The target was 2,3-bisphosphoglycerate-dependent phosphoglycerate mutase from Brevibacillus.

Target sequence: MLTHIYMVRHAESPFTLNAEETRELSRKGWKDAERIAEILQREGVDAFVSSSYKRAIQTIEIAAKRLGKSIVIDSRFRERDLARHDHFFEDMEQAVERAFSDPAFSYPGGESNAVAGVRGVKALEELLAAYRGKKVAVGTHGNIMTIIMNRFDSAYDFQFWRKTTKPDLYRLTFAENDLREVVRLWEE

Starting minibinder sequence: MNLKEIMLTYITLEQQKNDLEIFADKHGLSNDKDIKEAIKSYSDILKEMKKTYKKPLSFIKYD

All structures and binding changes here were computed from predicted interfaces, not measured.

Step 1 gave the binder valine in place of Leu8, tyrosine in place of Phe59 and glutamine in place of Asp63. Leu8 had rested on the target's Leu17, and Phe59 on its Phe15 and Met92. Asp63, the binder's final residue, had touched the target's His10 and formed salt bridges with its Arg23, Arg55 and Lys166. The edits were expected to weaken binding greatly, so the starting design remained the template, the best design so far. No reliable pose emerged to show which edit was responsible.

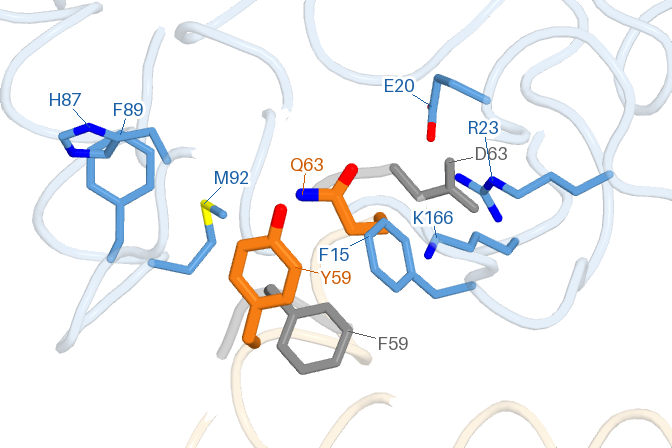
Glutamine in place of Asp63 and tyrosine in place of Phe59, with old side chains gray, new ones orange and target residues, including Phe15, Arg23 and Met92, blue. The close-ups each come from a single predicted structure, whose polar contacts are dashed; a bond that most other predictions lack is treated as absent in the text.

Step 2 put glutamine in place of Glu14, phenylalanine in place of Asn18 and arginine in place of Lys55. Glu14 and Asn18, on the first helix, had touched the target's Pro14, with Asn18 also reaching Ser26. Lys55, on the third helix, had lain against the target's Asp91. This binder was predicted to bind less avidly than the template. Its placement was uncertain, leaving the cause open.

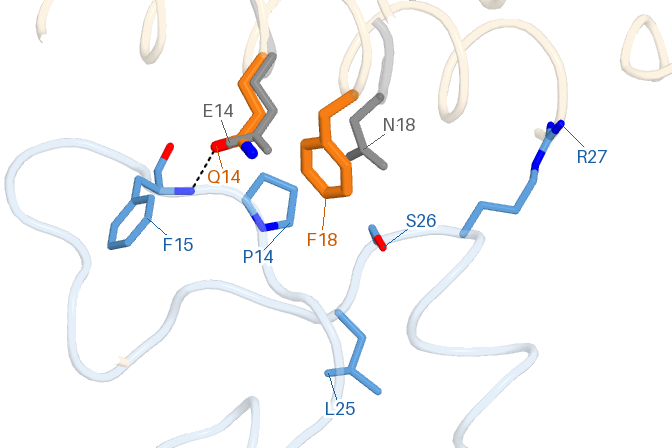
Phenylalanine in place of Asn18 and glutamine in place of Glu14, with the target's Pro14, Ser26 and Arg27.

Step 3 tested only glutamine in place of Asp63, which had sat among three positive target side chains but also near the target's negative Glu20. The edit rendered the modelled binder less sticky. No dependable structure resulted, but glutamine may have crowded the pocket while giving up the salt bridges.

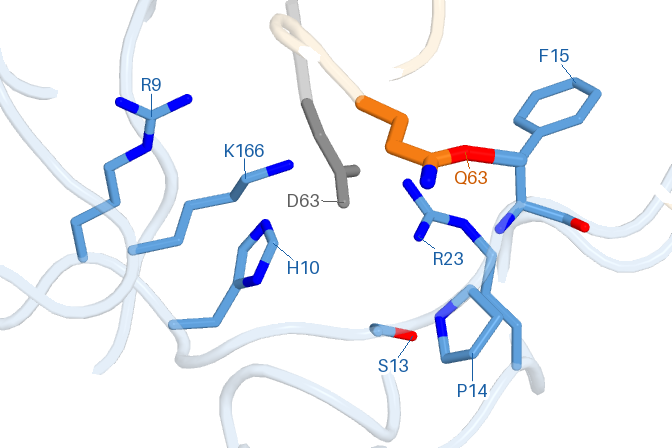
Glutamine in place of Asp63, with the target's Arg9, His10, Arg23 and Lys166.

Step 4 combined valine in place of Leu3, phenylalanine in place of Leu8 and proline in place of Asp63. The leucines had touched the target's Glu90 and Leu17, respectively, and the backbone of Asp63 had hydrogen-bonded to its His10. The variant's predicted affinity sank below the template's. Proline's rigid backbone might have suited the pocket poorly, though the pose was unresolved and the other edits could have contributed.

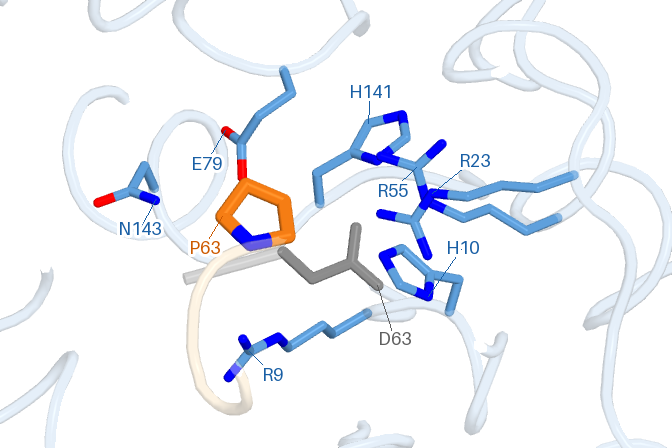
Proline in place of Asp63, with the target's His10, Arg23 and Arg55.

Step 5 tried glutamate in place of Asp63, the partner of the target's Arg23, Arg55 and Lys166. The computed outcome was a loss of binding, and no convincing pose was found. Because glutamate kept the charge and added one carbon, length seemed the likely problem.

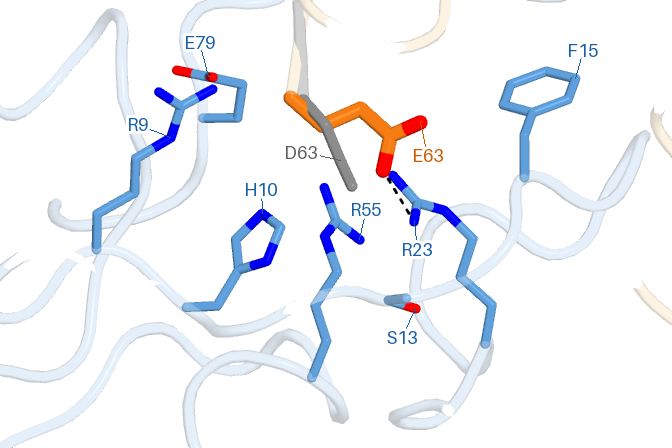
Glutamate in place of Asp63, with the target's His10, Arg23, Arg55 and Glu79.

Step 6 put glutamine in place of Asp25, which had formed a salt bridge from the first helix to the target's Arg27. The edit was expected to weaken binding. The new contacts could not be established, but a neutral amide could not have kept that charge pair, which plausibly helped hold the helix on the target.

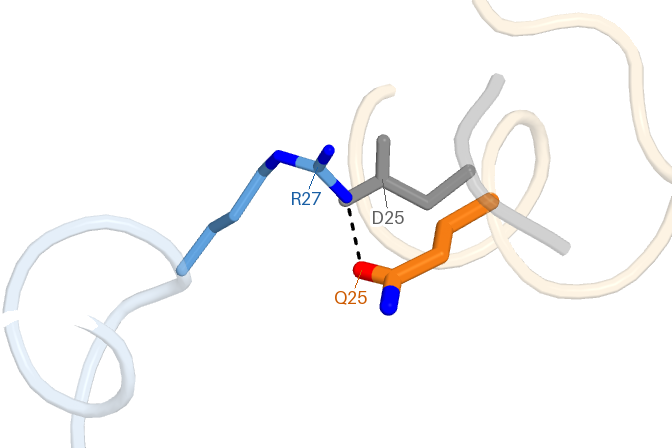
Glutamine in place of Asp25, with the target's Arg27.

Step 7 introduced valine in place of Asn18, histidine in place of Lys55 and tyrosine in place of Ser58. Asn18 had touched the target's Pro14 and Ser26, Lys55 had touched its Asp91, and Ser58 had hydrogen-bonded to its backbone at Met92 and Glu93. This binder was predicted to bind far less avidly than the template and had no trustworthy pose. Tyrosine was perhaps too large to sit so near the target's backbone, though it was not tested alone.

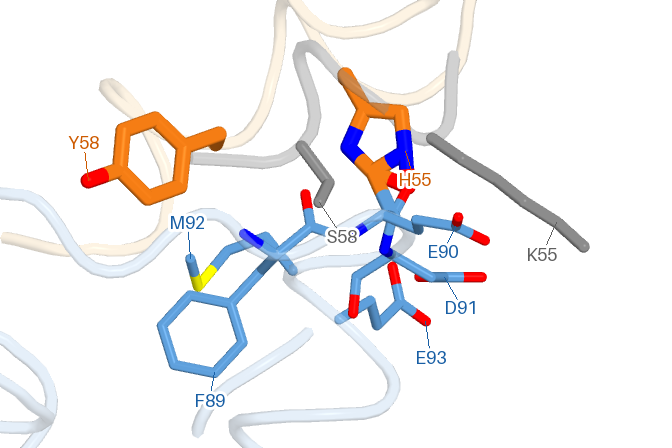
Tyrosine in place of Ser58 and histidine in place of Lys55, with the target's Asp91, Met92 and Glu93.

Step 8 used glutamate in place of Asp25, arginine in place of Lys55 and leucine in place of Phe59. The old residues had met the target at Arg27, at Asp91, and at Phe15 and Met92, respectively. The edits rendered the modelled binder much less sticky, with no settled placement. Each preserved charge or hydrophobic character, so shape presumably mattered at one or more of these positions.

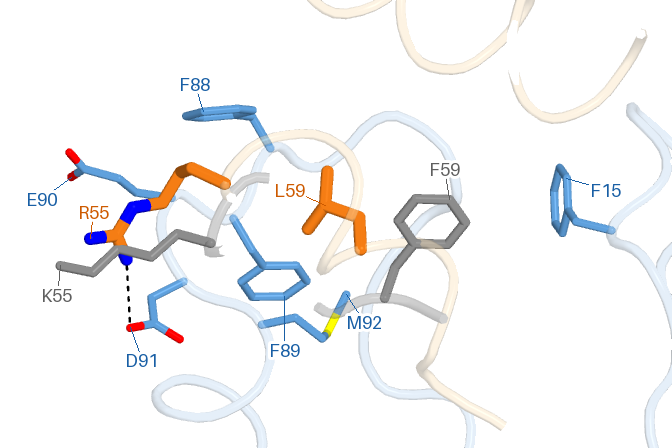
Leucine in place of Phe59 and arginine in place of Lys55, with the target's Phe15, Asp91 and Met92.

Step 9 put glycine in place of Asp63, removing the side chain that had made three salt bridges and lain near the target's Glu20. The variant's predicted affinity rose above the template's, and it became the new template. The backbone of Gly63 hydrogen-bonded to the target's Arg9, Glu79 and Gly142. The binder's Tyr62 gained a backbone hydrogen bond to the target's Lys166, while its Asn18 lost touch with Ser26. Glycine probably let the chain end settle into a tight pocket and escape repulsion from Glu20, which apparently outweighed the salt bridges.

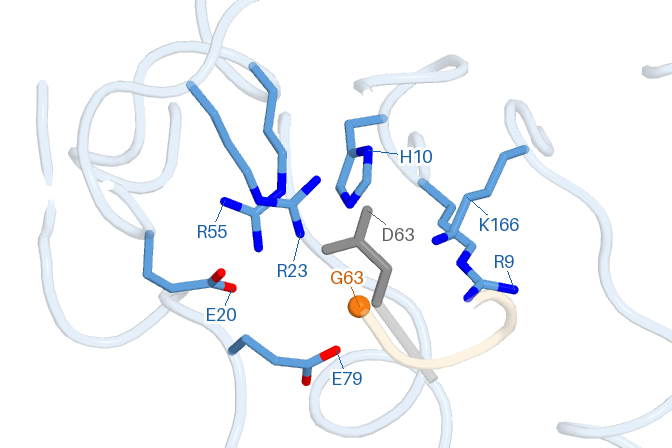
Glycine in place of Asp63, with the target's Arg9, Glu20, Arg23, Arg55, Glu79 and Lys166.

Step 10 tried asparagine in place of Gln15, which in this template only grazed the target's Thr16. The computed outcome was a gain in binding, and the edit was kept. Asn15 hydrogen-bonded to the backbone of the target's Phe15. The binder's Asn18 regained the target's Ser26 and bonded to its backbone at Arg27, while the binder's Ser58 came to rest against Glu93. The shorter amide seemed to fit the gap better and help seat the helix.

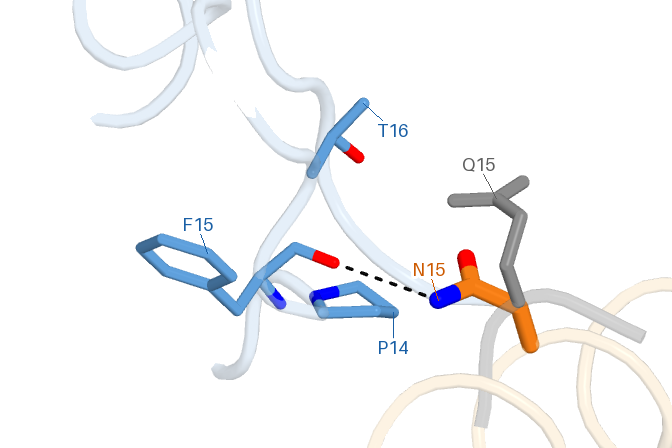
Asparagine in place of Gln15, with the target's Pro14, Phe15 and Thr16.

Step 11 brought methionine in place of Phe59, asparagine in place of Tyr62 and glutamine in place of Gly63. Phe59 had lain on the target's Phe15 and Met92, and Gly63 had bonded to its Arg9 and Gly142. Tyr62 had nestled among the target's Glu79, Leu82, Met92, Val96 and Asn143, hydrogen-bonding to Arg80 and Asn143. The edits were expected to weaken binding sharply. No credible pose separated their effects, but losing two aromatic rings and refilling position 63 could all have hurt.

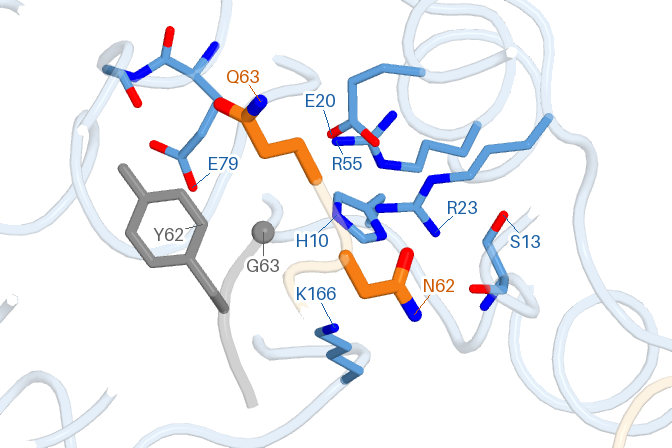
Asparagine in place of Tyr62 and glutamine in place of Gly63, laid onto the earlier design's pose, with the target's Arg23, Glu79, Arg80 and Lys166.

Step 12 placed lysine in place of Glu21, which had rested against the target's Arg27. This binder was predicted to bind far less avidly than the template. Its pose was uncertain, but reversing the charge beside an arginine likely turned attraction into repulsion.

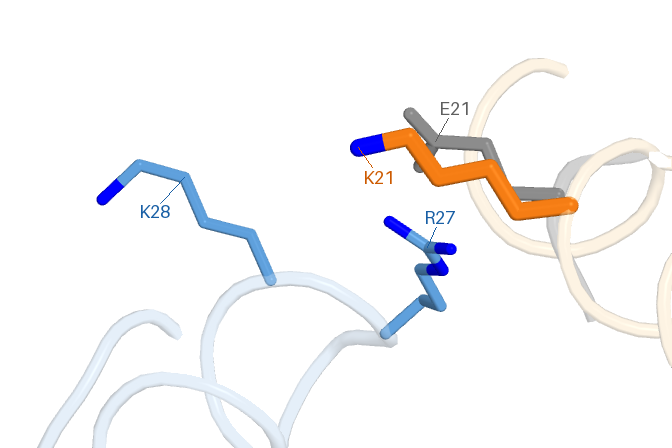
Lysine in place of Glu21, laid onto the earlier design's pose, with the target's Arg27 and Lys28.

Step 13 combined glutamine in place of Glu21, tyrosine in place of Lys55 and arginine in place of Gly63. The old residues had contacted the target at Arg27, at Asp91, and at Arg9 and Gly142, respectively. The edits rendered the modelled binder far less sticky, and it could not be placed reliably. A long, positive side chain in a tight, arginine-rich pocket was one suspect, as was removing the charges at positions 21 and 55.

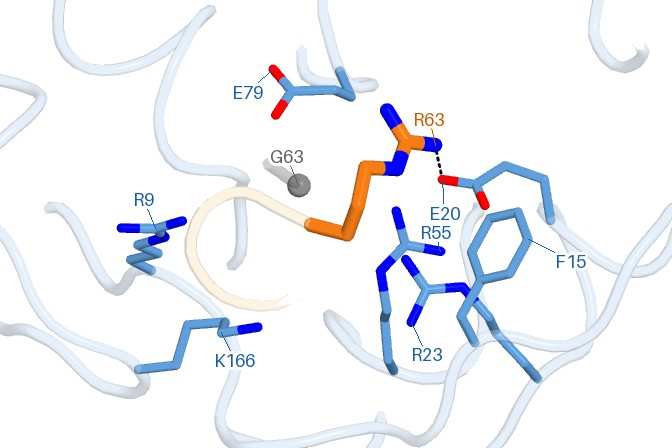
Arginine in place of Gly63, with the target's Arg9, Arg23, Arg55 and Lys166.

Step 14 put arginine in place of Lys4, phenylalanine in place of Glu14 and aspartate in place of Asn18. Lys4 had touched the target's Phe88, and Glu14 had lain on its Pro14, close to the like charge of its Glu12. Asn18 had contacted the target's Pro14, Ser26 and Arg27 backbone. The variant's predicted affinity rose above the template's, and all three edits were carried forward. Arg4 stayed on Phe88, Phe14 lay against Glu12 and Pro14, and Asp18 kept the Ser26 and Arg27 contacts but left Pro14. Relieving repulsion at Glu12 and adding negative charge near Arg27 may both have helped, though no edit was isolated.

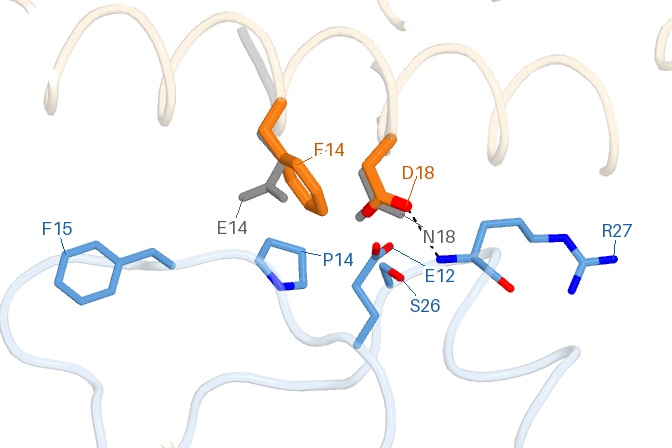
Aspartate in place of Asn18 and phenylalanine in place of Glu14, with the target's Glu12, Pro14, Ser26 and Arg27.

Step 15 introduced proline in place of Leu3, valine in place of Thr12 and leucine in place of Ile60. Leu3 had touched the target's Phe88 and Glu90, Thr12 had made no lasting contact, and the backbone of Ile60 had hydrogen-bonded to the target's Lys166. The computed outcome was a gain in binding, making this the template. Each new residue behaved like the one it replaced, so the contacts did not explain the gain.

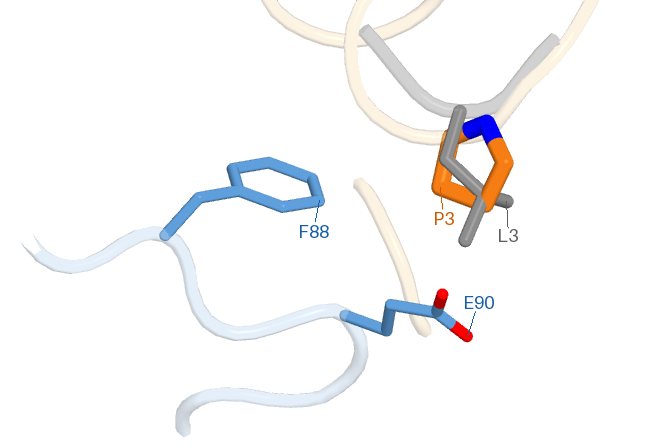
Proline in place of Leu3, with the target's Phe88 and Glu90.

Step 16 tried phenylalanine in place of Ile11, serine in place of Asp25 and tyrosine in place of Phe59. Ile11 had rested on the target's Phe15, Asp25 had paired with its Arg27, and Phe59 had touched its Phe15 and Met92. The edits were expected to weaken binding greatly and were not kept. Phe11 additionally reached the target's Pro14, while Tyr59 left Phe15 for Phe88 and Phe89, bonding to the latter's backbone. Ser25 only brushed Arg27, and the binder's Glu21 lost it too. The binder's Ser58 and Tyr62 also lost hydrogen bonds to the target's Asp91 and Asn143. The new contacts, including a few elsewhere, apparently could not offset these losses, though blame could not be assigned to one edit.

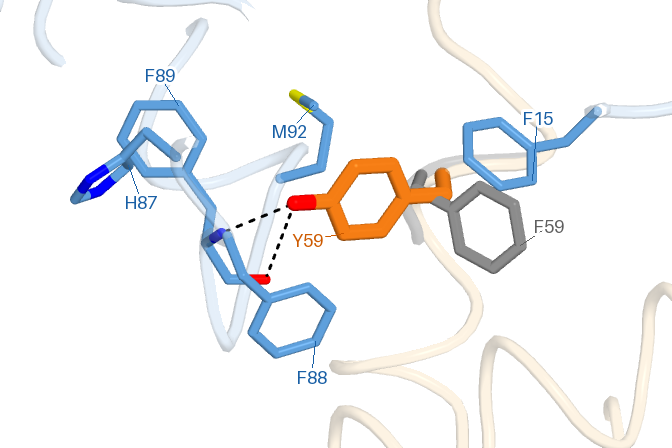
Tyrosine in place of Phe59, with the target's Phe15, Phe88, Phe89 and Met92.

The best design overall came from step 15 and had a confidently modelled interface. It carried Pro3, Arg4, Val12, Phe14, Asn15, Asp18, Leu60 and Gly63, and was predicted to bind far better than the starting design.

Final sequence: MNPREIMLTYIVLFNQKDDLEIFADKHGLSNDKDIKEAIKSYSDILKEMKKTYKKPLSFLKYG

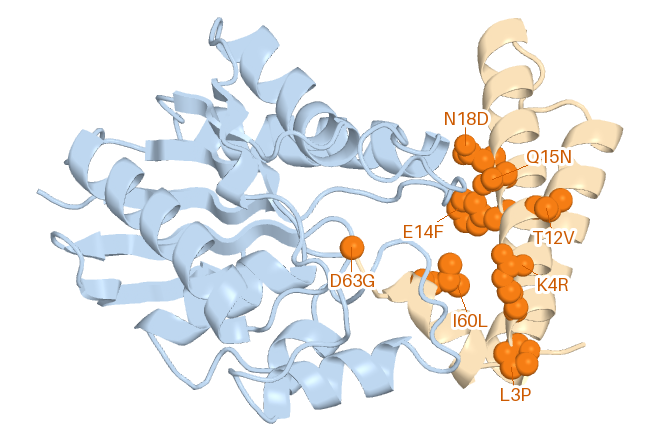
The whole final complex, with the target pale blue, the binder pale orange and side chains that differ from the start as orange spheres.

The predictions favored a binder whose tail reached into the target's pocket around Arg9, Gly142 and Lys166, with backbone hydrogen bonds from binder positions 60 to 63. Glycine did best at position 63, where glutamine and glutamate each did worse than aspartate. Beside it, the binder's Tyr62 supplied a ring against the target's Leu82, Met92 and Val96 and a hydroxyl for polar partners. Keeping Phe59, a small polar Ser58 and Lys55 also looked prudent, although these four residues were only ever changed alongside others.

Along the first helix, the predictions favored acidic Glu21 and Asp25 facing the target's Arg27, and the short amide of Asn15 at the backbone of its Phe15. Asp18 near the target's Arg27 and an uncharged Phe14 over its Glu12 and Pro14 were supported only as part of a group. The binder's Met7, Leu8 and Ile11 provided hydrophobic contact with the target's Phe88, Leu17 and Phe15. The clearest things to avoid were a long side chain at position 63, a positive charge at 21 and loss of the negative charge at 25.